# Designing a minibinder for ribosomal protein bS6

A lone tryptophan sits on the β-sheet of bS6, a protein of the bacterial small ribosomal subunit. Around it, the site offers hydrophobic side chains, a few charges and a loop bearing a tyrosine.

The target sequence is: MCVKPYELVVLLHPDLEIDVDTPIAAVEKLIKGVGGTISKRDNWGKKRLAYPVRKQQFGIYIYFEVELDPQQIRPLEAALRITEEVMRFLIVNRVVEHRKPLDTPKQKEVTAAAEPAAEEGK

The starting binder, a helical protein of 74 residues, is: GDEAVEKALSPEGMRKHFMEMVRKVAREEGGEITRRTRLMAAMAIMNMLELLSPYISPELKERLVERFKAIVEQ

The two are predicted to dock like this:
């Protein structure tokens, strides 16, 4: 399976605003730990949340564009889920609209993040 | 339970709620609908789904999350 492009958004605890580089580095280590590469990182800043998360009214949004093997999505999600600094995350396939293949559009993979469909024992 | 939540969060219903949140976020973020505002709105909807987690089966939650991610990827 070749690598595919994804978007990852993480929501960090707002108290981490003072030293956001540390939790960002922790997330980057997780991405690289599953063989992923990071092509873009963007700190969208602290924002008010429409719904509270862990009783927090604010969170820090960090945006990543990453490339990784789809079979590594579930391991990455598992790692993010147990990472204390990360309150929530979202991983979706990145549609490259300006570079979309004209003759054989790639099927969007149902993300492994929400479905334990790939090769699990359960 | 599962049947009530799944009926309320049909694919059409989820798409509608997502776009309402996108417009809300866009108003707060300068008025323009961008990929950033769509992803911020998507996180808000995902947070809502997490709030539902104790009231629905893990299998239904996985289906709803998958359905929603497909909507976001459009």
């Amino acid at each position: 399976m070749c690598v595919k492009p994804y978007e990852l958004v993480v929501l960090l605890h707002p108290d981490l605003e003072i030293d956001v580089d540390t939790p960002i580095a922790a997330v980057e280590k997780l991405i690289k730990g599953v063989g992923g590469t990071i092509s873009k990182r963007d700190n969208w800043g602290k924002k008010r949340l429409a719904y509270p998360v862990r009783k927090q009214q604010f969170g820090i949004y960090i945006y990543f564009e990453v490339e990784l093997d789809p079979q590594q999505i579930r391991p990455l999600e598992a790692a993010l889920r147990i990472t204390e600094e990360v309150m929530r995350f979202l991983i979706v396939n990145r549609v490259v609209e300006h570079r979309k293949p004209l003759d054989t559009p790639k099927q969007k993979e149902v993300t492994a993040a929400a479905e334990p469909a790939a090769e699990e024992g359960k | 339970g599962d049947e009530a939540v799944e009926k309320a969060l049909s694919p059409e219903g989820m798409r509608k709620h997502f776009m309402e949140m996108v417009r809300k976020v866009a108003r707060e973020e300068g008025g323009e609908i961008t990929r950033r505002t769509r992803l911020m709105a998507a996180m808000a909807i995902m947070n809502m789904l997490e709030l539902l987690s104790p009231y629905i089966s893990p299998e239904l939650k996985e289906r709803l999350v998958e359905r929603f991610k497909a909507i976001v990827e459009q």

Every complex here is a computed model, and every binding outcome is a prediction rather than a measurement. Mutations are always in the binder, and each mutant is built from and compared with the working design, the best one so far.

1. Binder M46, in helix 3, rests against target L90. How does M46L look for binding? Unremarkable, with predicted binding unchanged. Leucine also meets L90, so either hydrophobic side chain seems to serve, although binder M43 loses target L90 and binder A44 loses target Y51. Methionine stays.

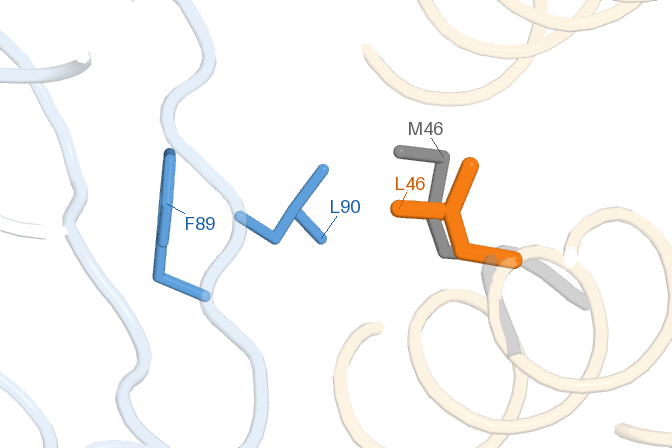
M46L near target F89 and L90, with the old side chain in gray, the new one in orange and target residues in blue. Throughout, dashed lines are the polar contacts of just the one model drawn; the text follows the consensus of the predictions, so the two can differ.

2. Binder M43, in helix 3, nestles among target V9, Y61, R88, F89 and L90. How does M43Y alter the interaction? The predicted interaction is greatly diminished, and the mutation is dropped. Tyrosine keeps those neighbors, adds target L11 and hydrogen-bonds to the backbone of R88 and F89, while binder K69 loses its salt bridge to target E77. The rigid, polar-tipped ring may fit this hydrophobic patch less comfortably than flexible methionine.

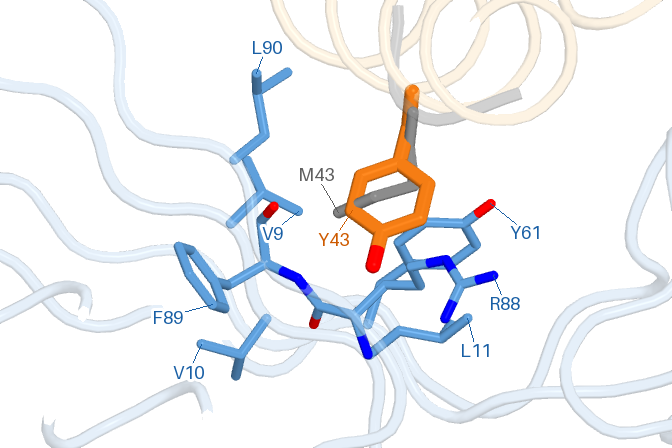
M43Y among target V9, V10, L11, Y61, R88, F89 and L90.

3. Binder S53, in helix 3, makes no lasting contact with the target. Should S53A be considered a downgrade? No, it is predicted to be a lateral move. The binder shifts on the target, but alanine finds no partner either, and serine stays.

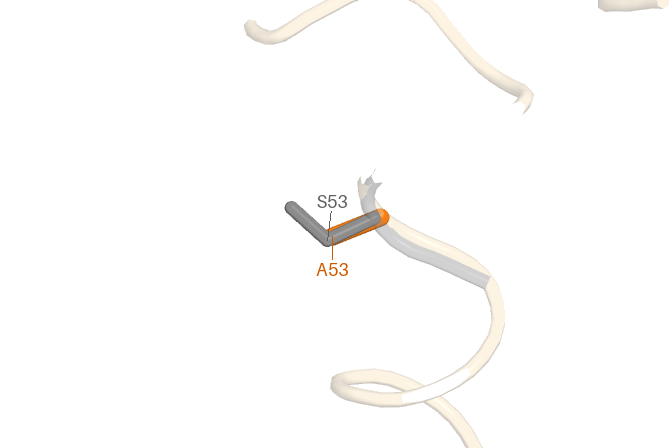
S53A, with the old binder laid onto the new pose and no target residue close enough to draw.

4. Binder F18, in helix 2, also lacks a regular target partner. Does F18Y bind more tightly or more loosely than the working design? Neither; it is expected to bind about as well. The added hydroxyl engages nothing on the target, and the mutation is set aside.

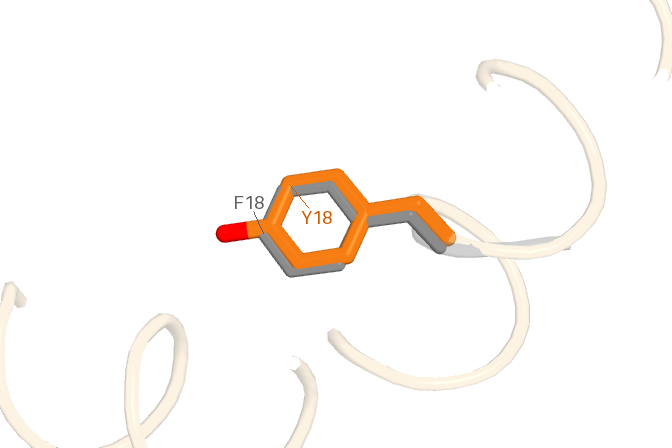
F18Y, with no target residue near enough to show.

5. Binder E29, in helix 2, lies against target K47 and forms a salt bridge with it. How does E29D look? Predicted binding holds level, so glutamate remains. The shorter aspartate keeps the salt bridge without the packing. Binder A44 and N47 also part from target Y51 and V53, respectively, at no apparent cost.

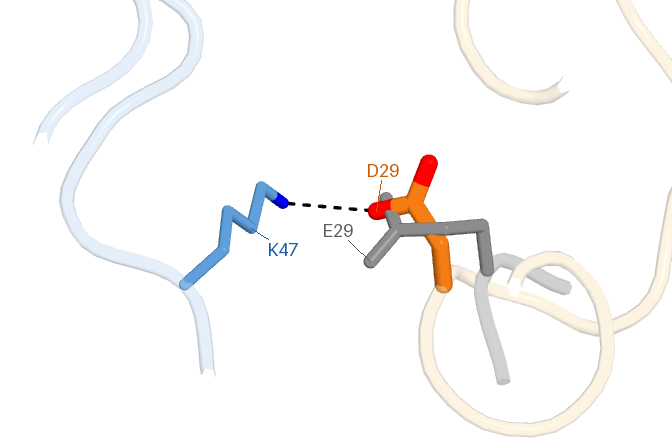
E29D beside target K47.

6. Binder K24, in helix 2, grazes target A50, while binder M46 leans on target L90. What does K24R/M46L do to the interaction? It leaves the modeled interaction about as strong, and neither mutation is kept. Both replacements preserve the chemistry and contacts of the originals, which probably explains the result. Binder M43 again loses target L90, and binder R36 moves away from target K47.

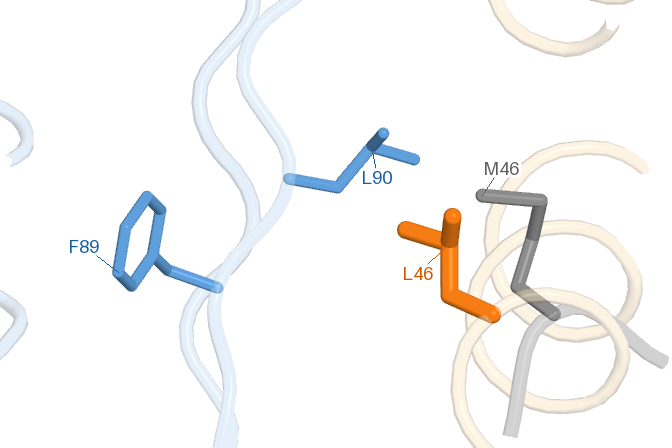
M46L beside target F89 and L90.

7. Binder A44, in helix 3, sits against Y51 in the target's loop. Is A44N a downgrade? No, it is a predicted upgrade, and it enters the working design. The binder repositions, and asparagine contacts target A50 and hydrogen-bonds to its backbone, while binder M21 leaves target Y51. Loops often expose unpaired backbone groups, so supplying a polar partner is a plausible source of the gain.

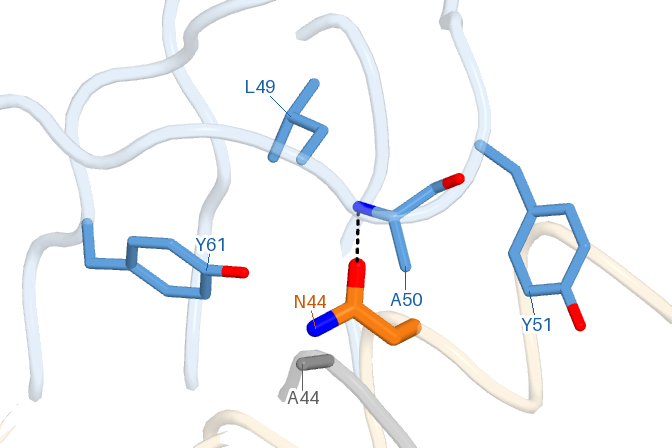
A44N with target L49, A50, Y51 and Y61.

8. Binder A42, in helix 3, only brushes target L90. Does A42G tighten or loosen binding? Neither, by the prediction, so alanine is retained. Glycine is just as marginal a neighbor of L90, suggesting that the methyl group adds little to the interface.

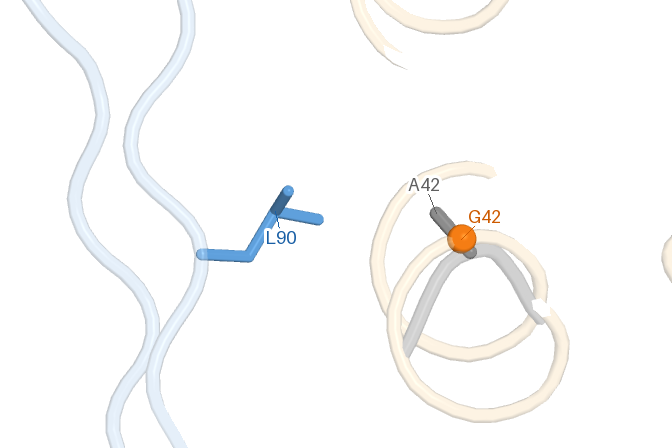
A42G near target L90.

9. Binder E32 lies in a loop without a stable target contact, and binder N44 bonds to the backbone of target A50. How does E32D/N44G look for binding? Poor; predicted binding deteriorates, and the pair is discarded. D32 remains unengaged, and G44 merely skims target Y51, which binder M21 regains. The missing hydrogen bond is a likely cause, perhaps alongside glycine's weak helix preference, but the two mutations are not tested separately.

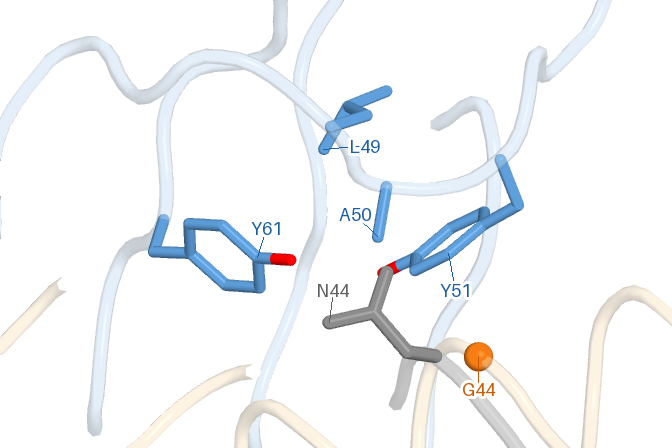
N44G with target L49, A50, Y51 and Y61.

10. Binder A42 lies at the fringe of target L90, and binder F68, in helix 4, has no consistent target contact. How does A42G/F68L alter the interaction? The predicted interaction is enhanced, and both mutations join A44N in the working design. Neither gains a contact, while binder M46 loses target L90 and binder K69 loses its hydrogen bond to the backbone of target I91. The contacts therefore do not explain the gain. Since A42G alone is neutral, F68L appears responsible, by itself or together with the glycine.

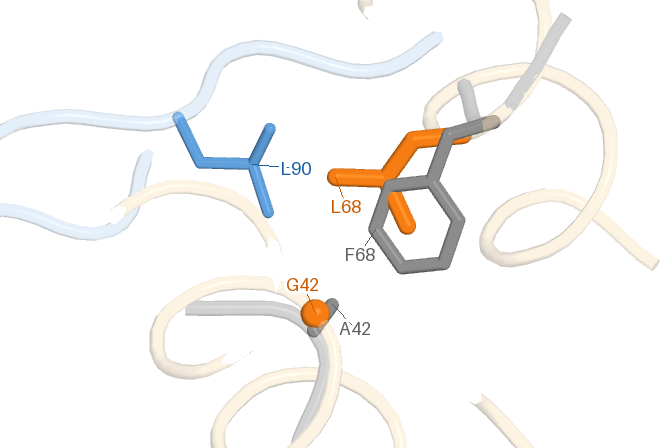
A42G/F68L, shown with target L90.

11. Binder E29 pairs with target K47, while binder R36, in helix 3, lies on target W44 near the like charge of K47. Should E29S/R36K count as a step down? No, it is computed to be a sideways step, and it is not adopted. Serine gives up the salt bridge, and lysine keeps both of arginine's neighbors. That salt bridge seems dispensable, at least in this combination.

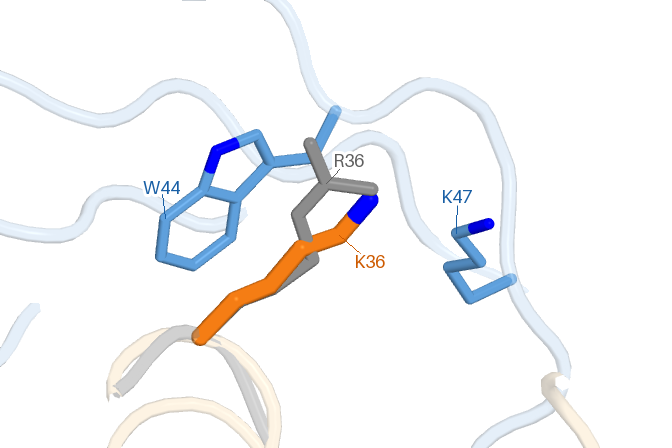
R36K near target W44 and K47, with the old binder laid onto the new pose.

12. Binder G42 scarcely reaches target L90, while binder K69, in helix 4, forms a salt bridge with target E77 and lies across L90 and V92. Does G42D/K69M bind more tightly or more loosely? More loosely, according to the prediction, so the working design stands. Methionine retains only target V92, and aspartate now presses on target L90. Binder M46 regains L90, but binder M43 loses target V10 and binder E73 loses its bond to the backbone of target N93. The broken salt bridge or the charge placed against leucine could each be to blame.

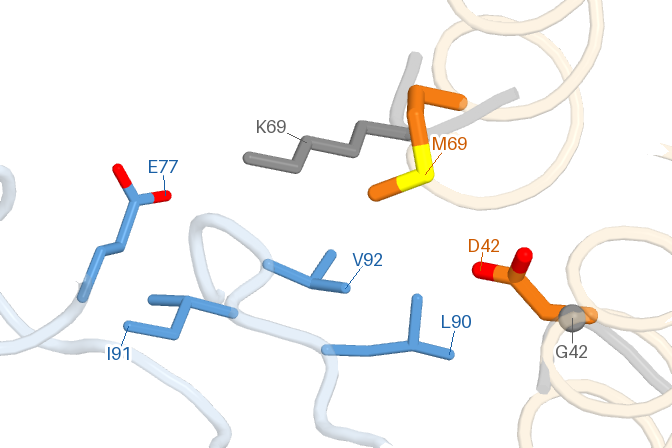
G42D/K69M with target E77, L90, I91 and V92.

13. Binder M21, in helix 2, and binder N44 both touch target A50, the latter through a hydrogen bond as well. How does M21A/N44F look? Very poor; predicted binding falls sharply, and both mutations are rejected. Alanine loses A50, and phenylalanine meets target A50 and Y51 without the hydrogen bond. Binder L51 also loses target Y51, and binder K69 loses target L90. Lost methionine packing, the missing bond and crowding by the ring may all contribute.

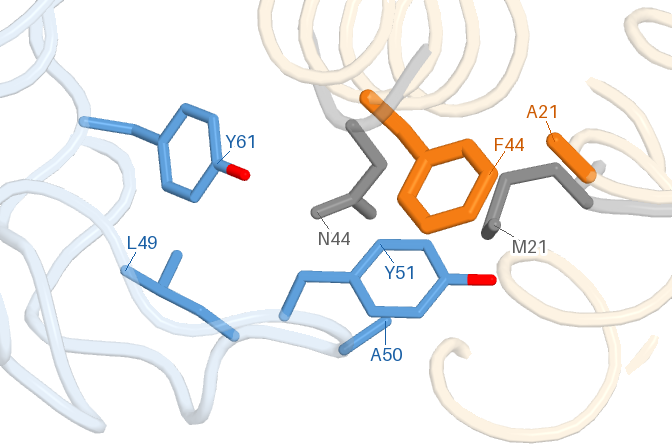
M21A/N44F with target L49, A50, Y51 and Y61.

14. Binder N47, in helix 3, touches target V53 and hydrogen-bonds to target R88. How does N47W change the interaction? It is predicted to be much weaker, so asparagine stays. Tryptophan contacts target Y51, V53 and R88 and bonds to the backbone of P52. However, the hydrogen bond to R88 disappears, and binder E50 and L51 lose target R88 and Y51, respectively. The large ring seems to win its contacts at its neighbors' expense.

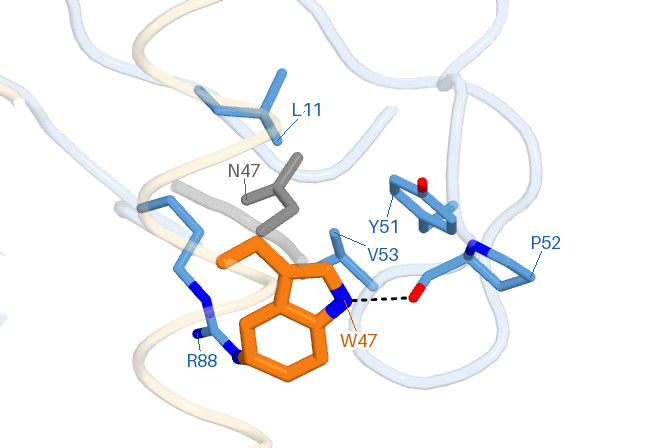
N47W among target L11, Y51, P52, V53 and R88.

15. Binder R36 rests on target W44 with its positive charge close to target K47. Is R36E a downgrade? No, essentially a lateral move in the prediction, and arginine is kept. The binder settles differently, with glutamate still on W44. The like-charge pairing is gone, but no salt bridge replaces it, suggesting that charge matters little here.

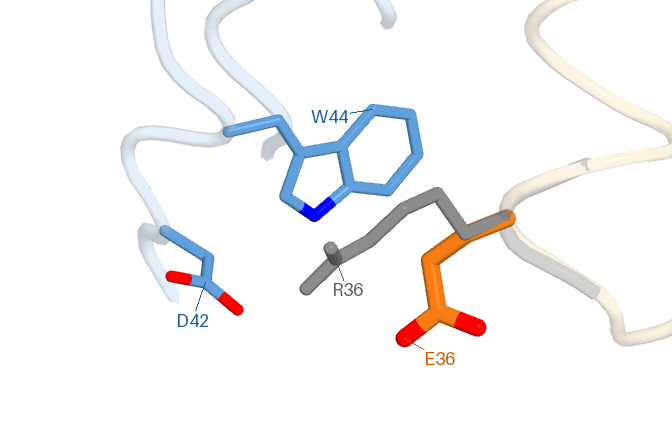
R36E near the target's D42 and W44.

16. Binder G42 has only a glancing contact with target L90, and binder E66, in helix 4, has no persistent partner. Does G42A/E66K hold the target more tightly or more loosely? Neither; expected binding is about the same, and the working design is unchanged. Neither residue gains a contact. As the pose adjusts, binder K69 recovers its bond to the backbone of target I91, and binder V72 leaves target V92. This again suggests that alanine and glycine both suit position 42.

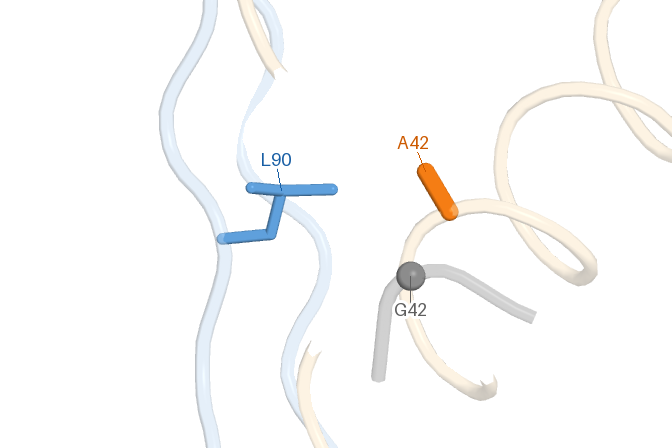
G42A near target L90.

The best design carries A42G/A44N/F68L and is predicted to bind far better than the start, with a confidently modeled interface. Its sequence is: GDEAVEKALSPEGMRKHFMEMVRKVAREEGGEITRRTRLMAGMNIMNMLELLSPYISPELKERLVERLKAIVEQ

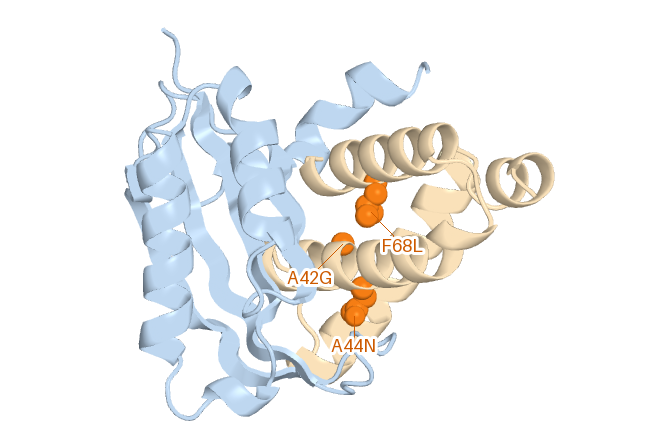
The whole final complex, with the target in pale blue, the binder in pale orange and the side chains that differ from the start as orange spheres.

What, then, does this target want? The predictions favor a helix that lays hydrophobic side chains across the sheet, with binder L39, M40 and M43 covering the patch around target V9, W44, Y61 and Y63. At the target's loop, they favor a small polar residue, binder N44, bonded to the backbone of A50. Nearby, binder M21 touches target A50, binder M48 and L51 cover target Y51, and binder N47 bonds to target R88. In helix 4, K69 pairs with target E77, while binder V72 and E73 meet target V92, and E73 bonds to target N93. Several of these residues are never varied, so only their modeled contacts support them.

The predictions also favor leucine over phenylalanine at binder position 68, at least alongside G42, and tolerate the changes tried at positions 29, 36 and 46. They disfavor the bulky aromatics tried at 43 and 47, even though these add contacts. They likewise disfavor the combinations that remove N44, and the one that trades away K69 while placing an acid against target L90.